Mutations in a nanobody designed against an Aspergillus CFEM protein

The target was a CFEM domain-containing protein from Aspergillus: MKLSAIFAIGLASLAASQSINDVPKCAVPCLQDAVKSETSCGASDFKCACKGDNYKKVQSASTGCVIKACGQDVAIEQVVPAVQKLCGK

The starting nanobody, numbered sequentially along its chain, was: QVQLQESGGGLVQAGGSLRLSCAASGNINNIFEMGWYRQAPGKEREFVASINIEGRKVYADSVKGRFTISRDNAKNTVYLQMNSLKPEDTAVYYCAVLKLPEDGERPLKFYWGQGTQVTVSS

Predicted starting complex, target first:
């Protein structure tokens, strides 16, 4: 299931609409908080957060939160691959 | 490839304190997150606390305010100070480390210690 498969206007999901739905919901606040705290990107500006050193800073700041919120298995098996896909890695 | 040596477990009365230690050795490159998990009999292993290389700490809600995680990066050692212990804290406590992948490396790898028993009696 991808956001782009059916045209439906989501109000705030344009930049990441094709990949952000693959990120488990439990991880999204962790990632947004990390982007806000560790980068000069907007908290939901994941294209900005994926660039250069921002990726590592966000990963570093979010990992503990994601493990707590999602559990170890979901964090490793679902969150990491979804974030890598989102960032083109 | 990473060896974890836990210590500090034991039997303690409710309200008491213990301090757990875990030293990492072997291939310790790219250890990013160190932490503590626990498993009570008949339950799944659950997250207790973690600390990243920069000192950012995360706690399970059930231990926040009572447990303090810290690390000594020079010794690759993580500590868990457990205060105000309750019988429900009784479990085998496992040290774990997470090695951060380089440039989209997968999978991430968790390494686990053998566990140390903490028993809190009333």

All structures were computer models, and every effect on binding was predicted from them rather than measured.

The first variant combined L108G and F110M, both in CDR3, and its predicted engagement of the target improved on the starting design. That design had no reliable bound arrangement, whereas now Met110 lay against the target's Gln72 and Gly108 grazed its Ile76. Less bulk or more flexibility may have let the loop settle. This variant became the baseline.

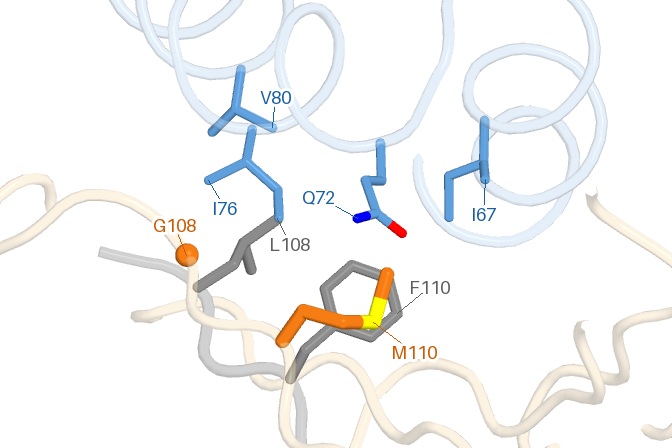
F110M and L108G near the target's Ile67, Gln72, Ile76 and Val80, with old side chains in gray, new ones in orange and target residues in blue. Here and below, any dashes link polar atoms that lie close in one sampled model; only those that persist from model to model count as bonds in the text.

With F32I in CDR1 and L100M in CDR3, binding was likely to be better. Ile32 kept the phenylalanine's contacts with the target's Gln59 and Thr63 but gave up Ser60. Position 100 moved from the target's Gln59 to Val80, a nonpolar partner well suited to methionine. Their separate contributions were unknown, and both were carried forward.

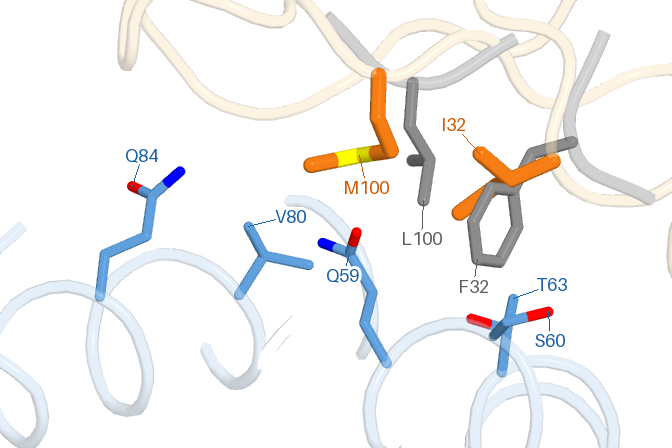
F32I and L100M near the target's Gln59, Ser60, Thr63 and Val80.

In the E33D and G108L variant, the modelled association was weaker than in the baseline. Asp33 in CDR1 still met the target's Thr63, and Leu108 reached its Val80. Elsewhere, however, the binder's Ile32 left Thr63, Met100 left Val80, and Glu54 lost its hydrogen bond to the target's Ser60. The new contact apparently came at the expense of existing ones, and the baseline stood.

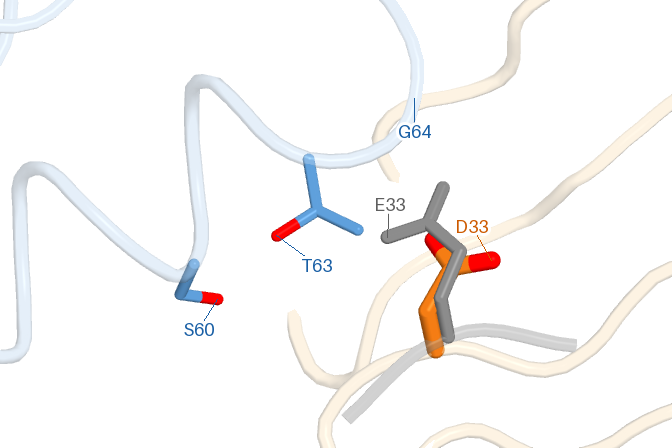
E33D near the target's Ser60, Thr63 and Gly64.

As for predicted binding, the variant with E33Y, S50Y, Y59E and G108W was severely impaired. No dependable complex emerged. In the baseline, the binder's Glu33, Ser50 and Gly108 had lain by the target's Thr63, Gly64 and Ile76, respectively, and aromatic rings may have crowded those places. The binder's Tyr59 in CDR2 had also made a backbone hydrogen bond to the target's Lys68. The variant was discarded.

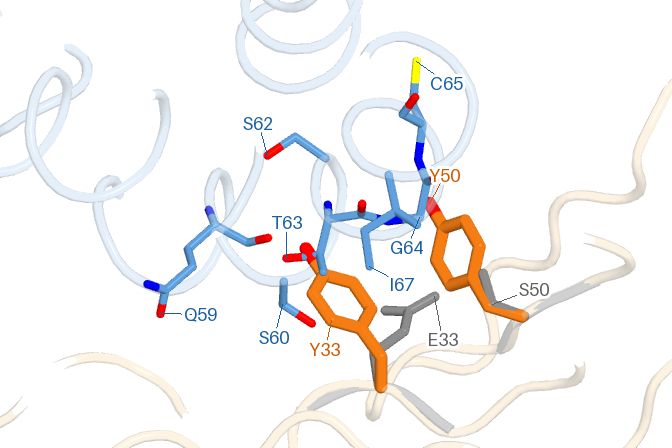
E33Y and S50Y overlaid on the baseline pose, near the target's Ser60, Thr63, Gly64 and Ile67.

When the binder received I32L, E33Y, S50Q and V58N, its complex was expected to form far less readily. Again the models found no convincing arrangement, and the mutations were dropped. Val58 in CDR2 had rested on the target's Gly64 and Lys68, where polar asparagine might fit poorly. Enlargement of positions 33 and 50, shared with the previous variant, was another plausible cause.

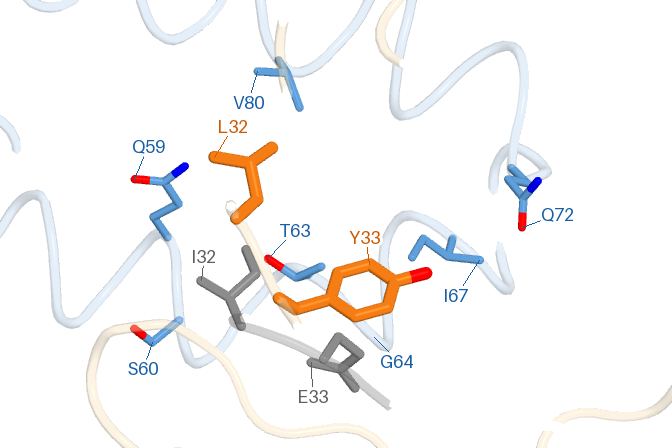
E33Y and I32L near the target's Gln59, Ser60, Thr63 and Gly64.

Evaluated next were E33L, I53P and R106N, and this binder was predicted to bind more strongly than the baseline. Leu33 covered the target's Gly64 as well as Thr63, and the binder's Arg56 gained a hydrogen bond to the target's Ser37. Pro53 only brushed the target's Ser60, as isoleucine had, and position 106 made no lasting contact before or after. Replacing a charge with a nonpolar group against the target's helix plausibly helped, though it was not tested alone. All three entered the baseline.

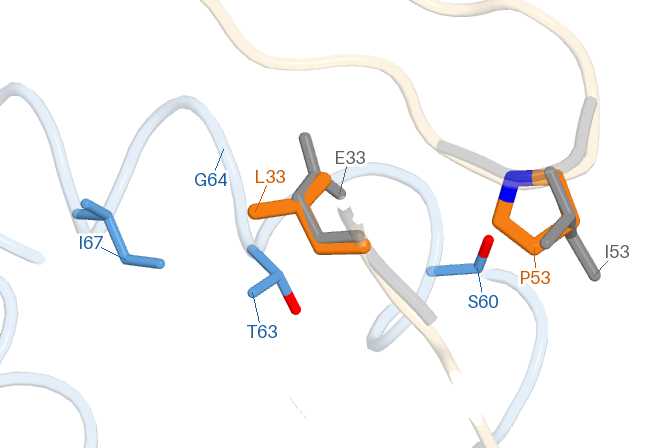
E33L and I53P near the target's Ser60, Thr63, Gly64 and Ile67.

The computed effect of N52I, P53L, L98I and P107I was a large drop in engagement, with no credible docking. Asn52 in CDR2 had hydrogen-bonded to both the backbone and side chain of the target's Ser60, which an isoleucine side chain cannot do. The variant also replaced two loop-stiffening prolines and reshaped Leu98, which had sat against the target's Ile76. Any of these could have mattered, and none was kept.

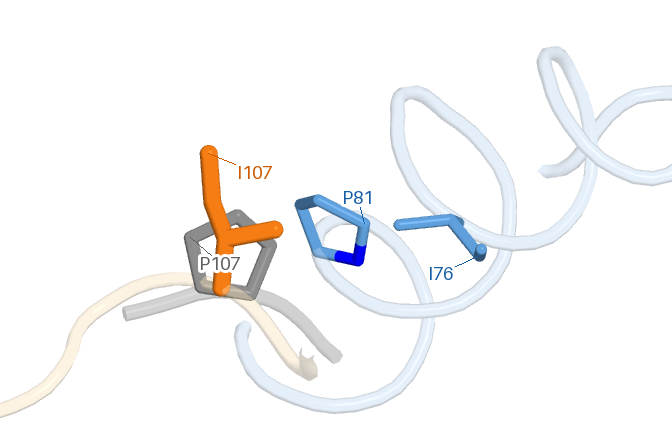
P107I overlaid on the baseline pose, near the target's Ile76 and Pro81.

With I32L and E105T, binding was likely to be comparable to the baseline. Leu32 added the target's Ser60 to the existing contacts with Gln59 and Thr63, while position 105 in CDR3 had no stable partner in either form. Position 32 seemed to accept either aliphatic isomer, and the baseline was retained.

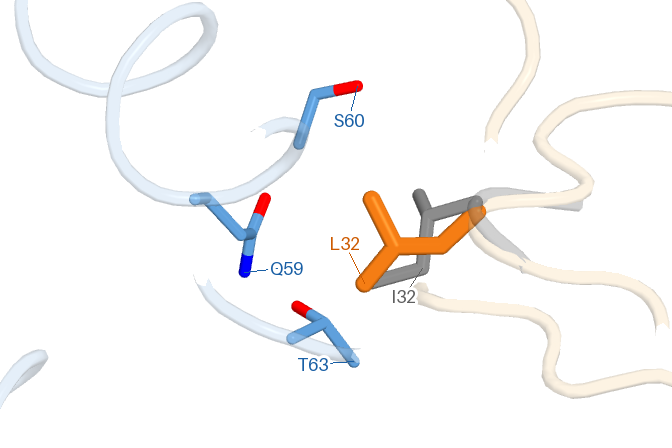
I32L near the target's Gln59, Ser60 and Thr63.

In the D103E and E105T variant, the modelled association was about as strong as in the baseline. Neither CDR3 position touched the target consistently before or after, which probably explained why lengthening one acid and removing another mattered little. Neither mutation was adopted.

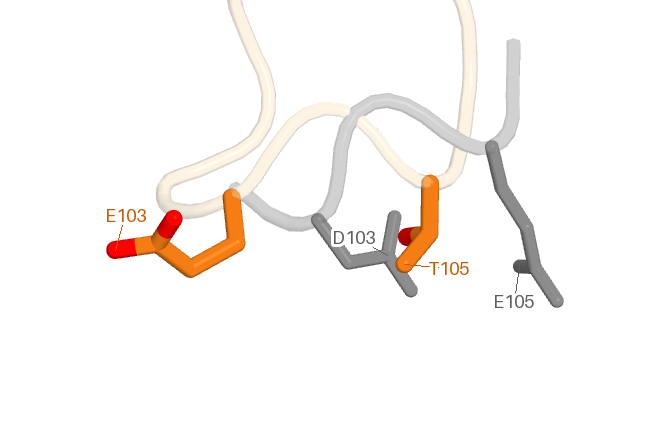
D103E and E105T, with no target residue close enough to be shown.

In terms of predicted binding, the variant with L33M, S50L and N52Q was greatly impaired. Met33 traded the target's Thr63 and Gly64 for Ile67, and Leu50 pressed on Gly64 and Ile67. Gln52 bonded to the target's backbone at Ser60 and Gly64 but lost the Ser60 side chain. Although the binder's Tyr37 gained packing with the target's Gln72, its Phe47 lost Ile67, Arg56 lost Ser37 and Trp112 lost Gln72. Longer side chains at the centre may have displaced the surrounding contacts, and the variant was set aside.

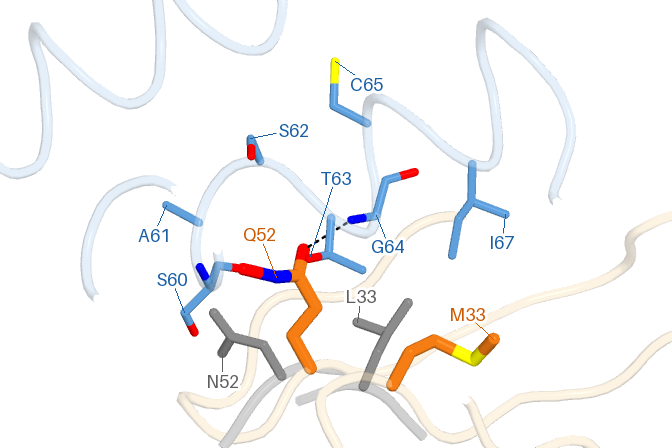
N52Q and L33M near the target's Ser60, Thr63, Gly64 and Ile67.

When the binder received R56I and M100Y, its complex was expected to form less readily. Ile56 in CDR2 still lay on the target's Ala61 but could not reproduce arginine's hydrogen bond to Ser37 or salt bridge to Glu38. The binder's Lys64 also came near the like-charged Lys68 of the target. These costs probably outweighed the packing gained by the binder's Tyr100, which added Gln59 to Val80, and by its Pro107 against Ile76. The baseline stayed unchanged.

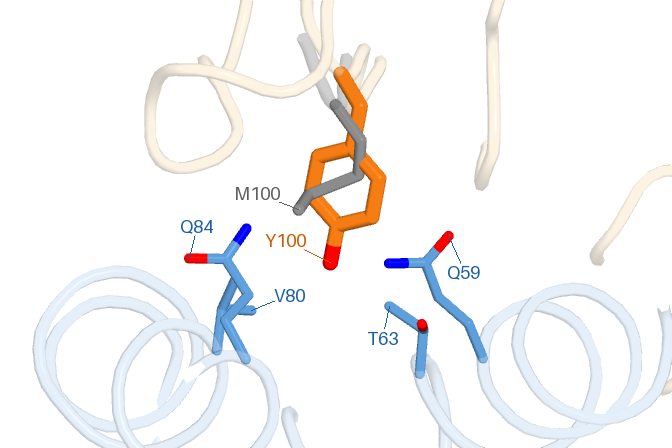
M100Y near the target's Gln59, Thr63, Val80 and Gln84.

The next variant carried I32L, M100I, P101I and G108Q and was predicted to bind more strongly than the baseline. Leu32 again added the target's Ser60. Ile100 withdrew from the target's Val80 and only skimmed Gln59, while Gln108 took over packing against Val80. Position 101 stayed without a regular partner. Since I32L had made little difference alongside E105T, the gain probably arose in CDR3, perhaps because glutamine offers methylene groups for packing and a neutral tip compatible with water. All four were carried forward.

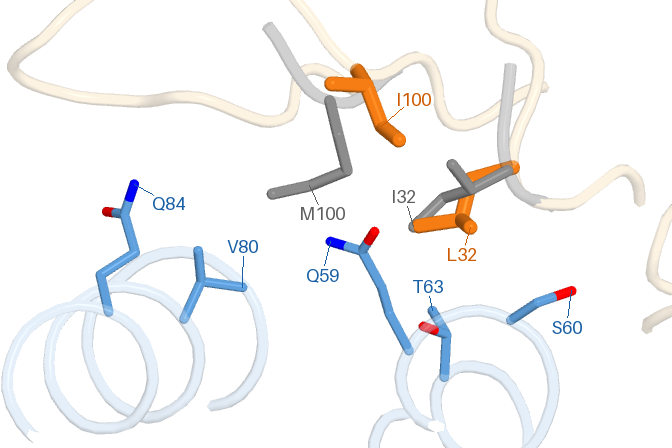
I32L and M100I near the target's Gln59, Ser60, Thr63 and Val80.

N29F and D103E left computed engagement comparable to the baseline. Neither position 29 in CDR1 nor position 103 made a persistent contact in either form, so the added aromatic ring apparently found nothing on the target to cover. The pair was not kept.

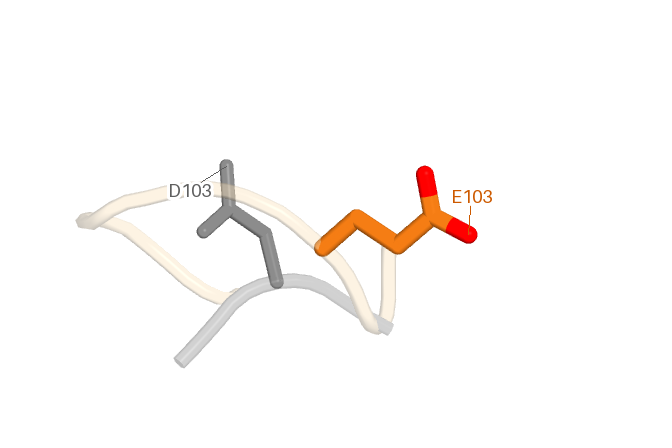
D103E, with no target residue near enough to be drawn.

With L33F, S50H, Y59N and Q108E, binding was likely to be far poorer. The models gave no trustworthy complex. Rings again occupied binder positions 33 and 50, which had faced the target's Thr63 and Gly64, consistent with limited room there. The variant also replaced the binder's Tyr59 beside the target's Lys68 and put a charge on the residue covering Val80, so the cause could not be isolated. The baseline remained.

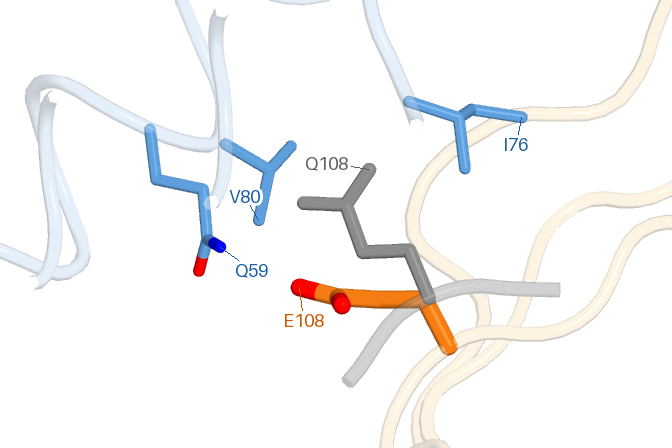
Q108E overlaid on the baseline pose, near the target's Gln59, Ile76 and Val80.

In the D103E and G104E variant, the modelled association was about as strong as in the baseline. Both positions remained free of sustained target contact. The binder's Leu98 lost its packing on the target's Ile76 without evident cost, but nothing was gained, and the mutations were not adopted.

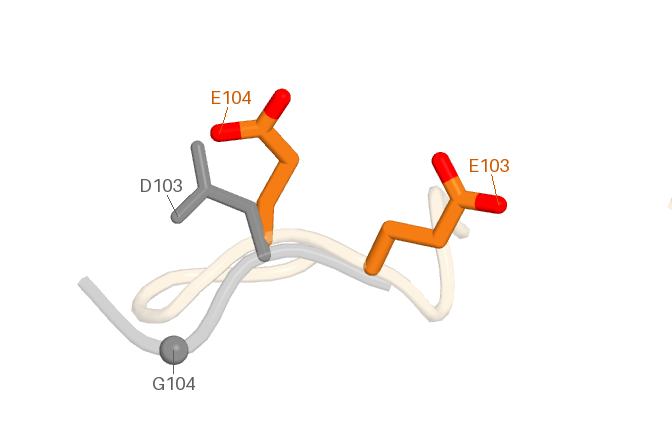
D103E and G104E, with no target residue in drawing range.

For predicted binding, the L32N and Q108E variant was severely impaired. Asn32 merely grazed the target's Ser60, where leucine had covered Gln59, Ser60 and Thr63. Glu108 kept Val80 and hydrogen-bonded to Gln59, while the binder's Ile100 packed against Gln59 and its Glu102 formed a salt bridge with the target's Lys56. Lost nonpolar packing at 32, or the cost of stripping water from a charge at 108, may have outweighed these additions. The variant was discarded.

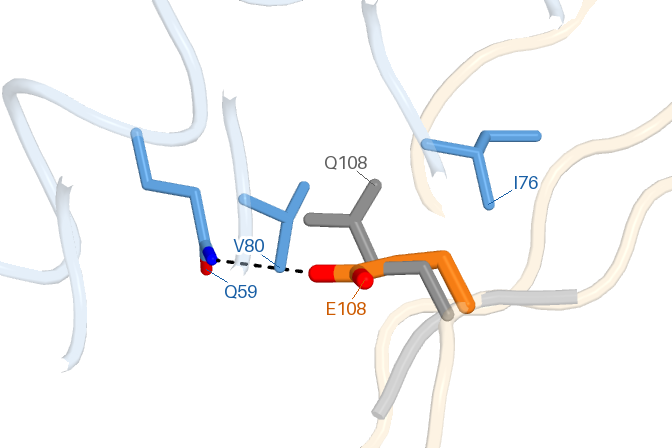
Q108E near the target's Gln59, Ile76 and Val80.

The best design overall differed from the start by F32L, E33L, I53P, L100I, P101I, R106N, L108Q and F110M. It had a confidently modelled interface and far better predicted binding, and its sequence was: QVQLQESGGGLVQAGGSLRLSCAASGNINNILLMGWYRQAPGKEREFVASINPEGRKVYADSVKGRFTISRDNAKNTVYLQMNSLKPEDTAVYYCAVLKIIEDGENPQKMYWGQGTQVTVSS

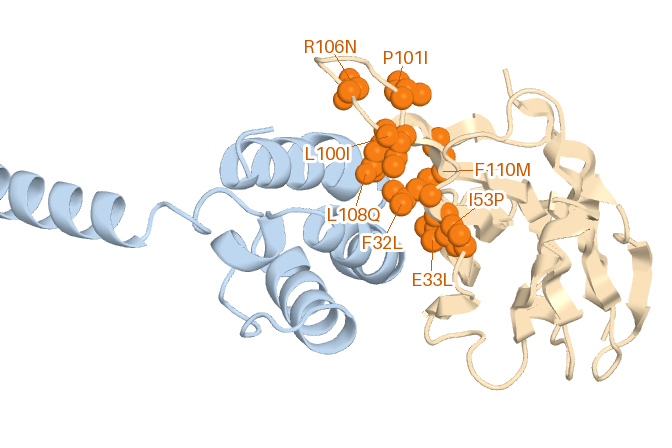
The final complex, with the target in pale blue, the binder in pale orange and side chains that differ from the start as orange spheres.

The predictions favored a binder that fitted closely against the target's helices. In CDR1, that meant leucine or isoleucine at 32 and leucine at 33, covering the target's Gln59, Thr63 and Gly64. In CDR2, it meant a small Ser50, polar Asn52 and Glu54 bonding to the target's Ser60, and Arg56 reaching its Ser37 and Glu38. The binder's Val58, Tyr59 backbone and framework Asp61 held the target's Lys68, and its Phe47 covered Ile67. Uncharged CDR3 residues completed the interface: Leu98 on the target's Ile76, Pro107 and Gln108 on Val80, and Met110 on Gln72, joined there by framework Tyr37 and Trp112.

The predictions disfavored variants with rings at binder position 33, anything larger than serine at 50, replacements of Asn52 or Arg56, asparagine at 32 or glutamate at 108, although each was tested only alongside other mutations. Changes at 29 and 103 to 105 mattered little, and new contacts were generally a poor exchange for established ones.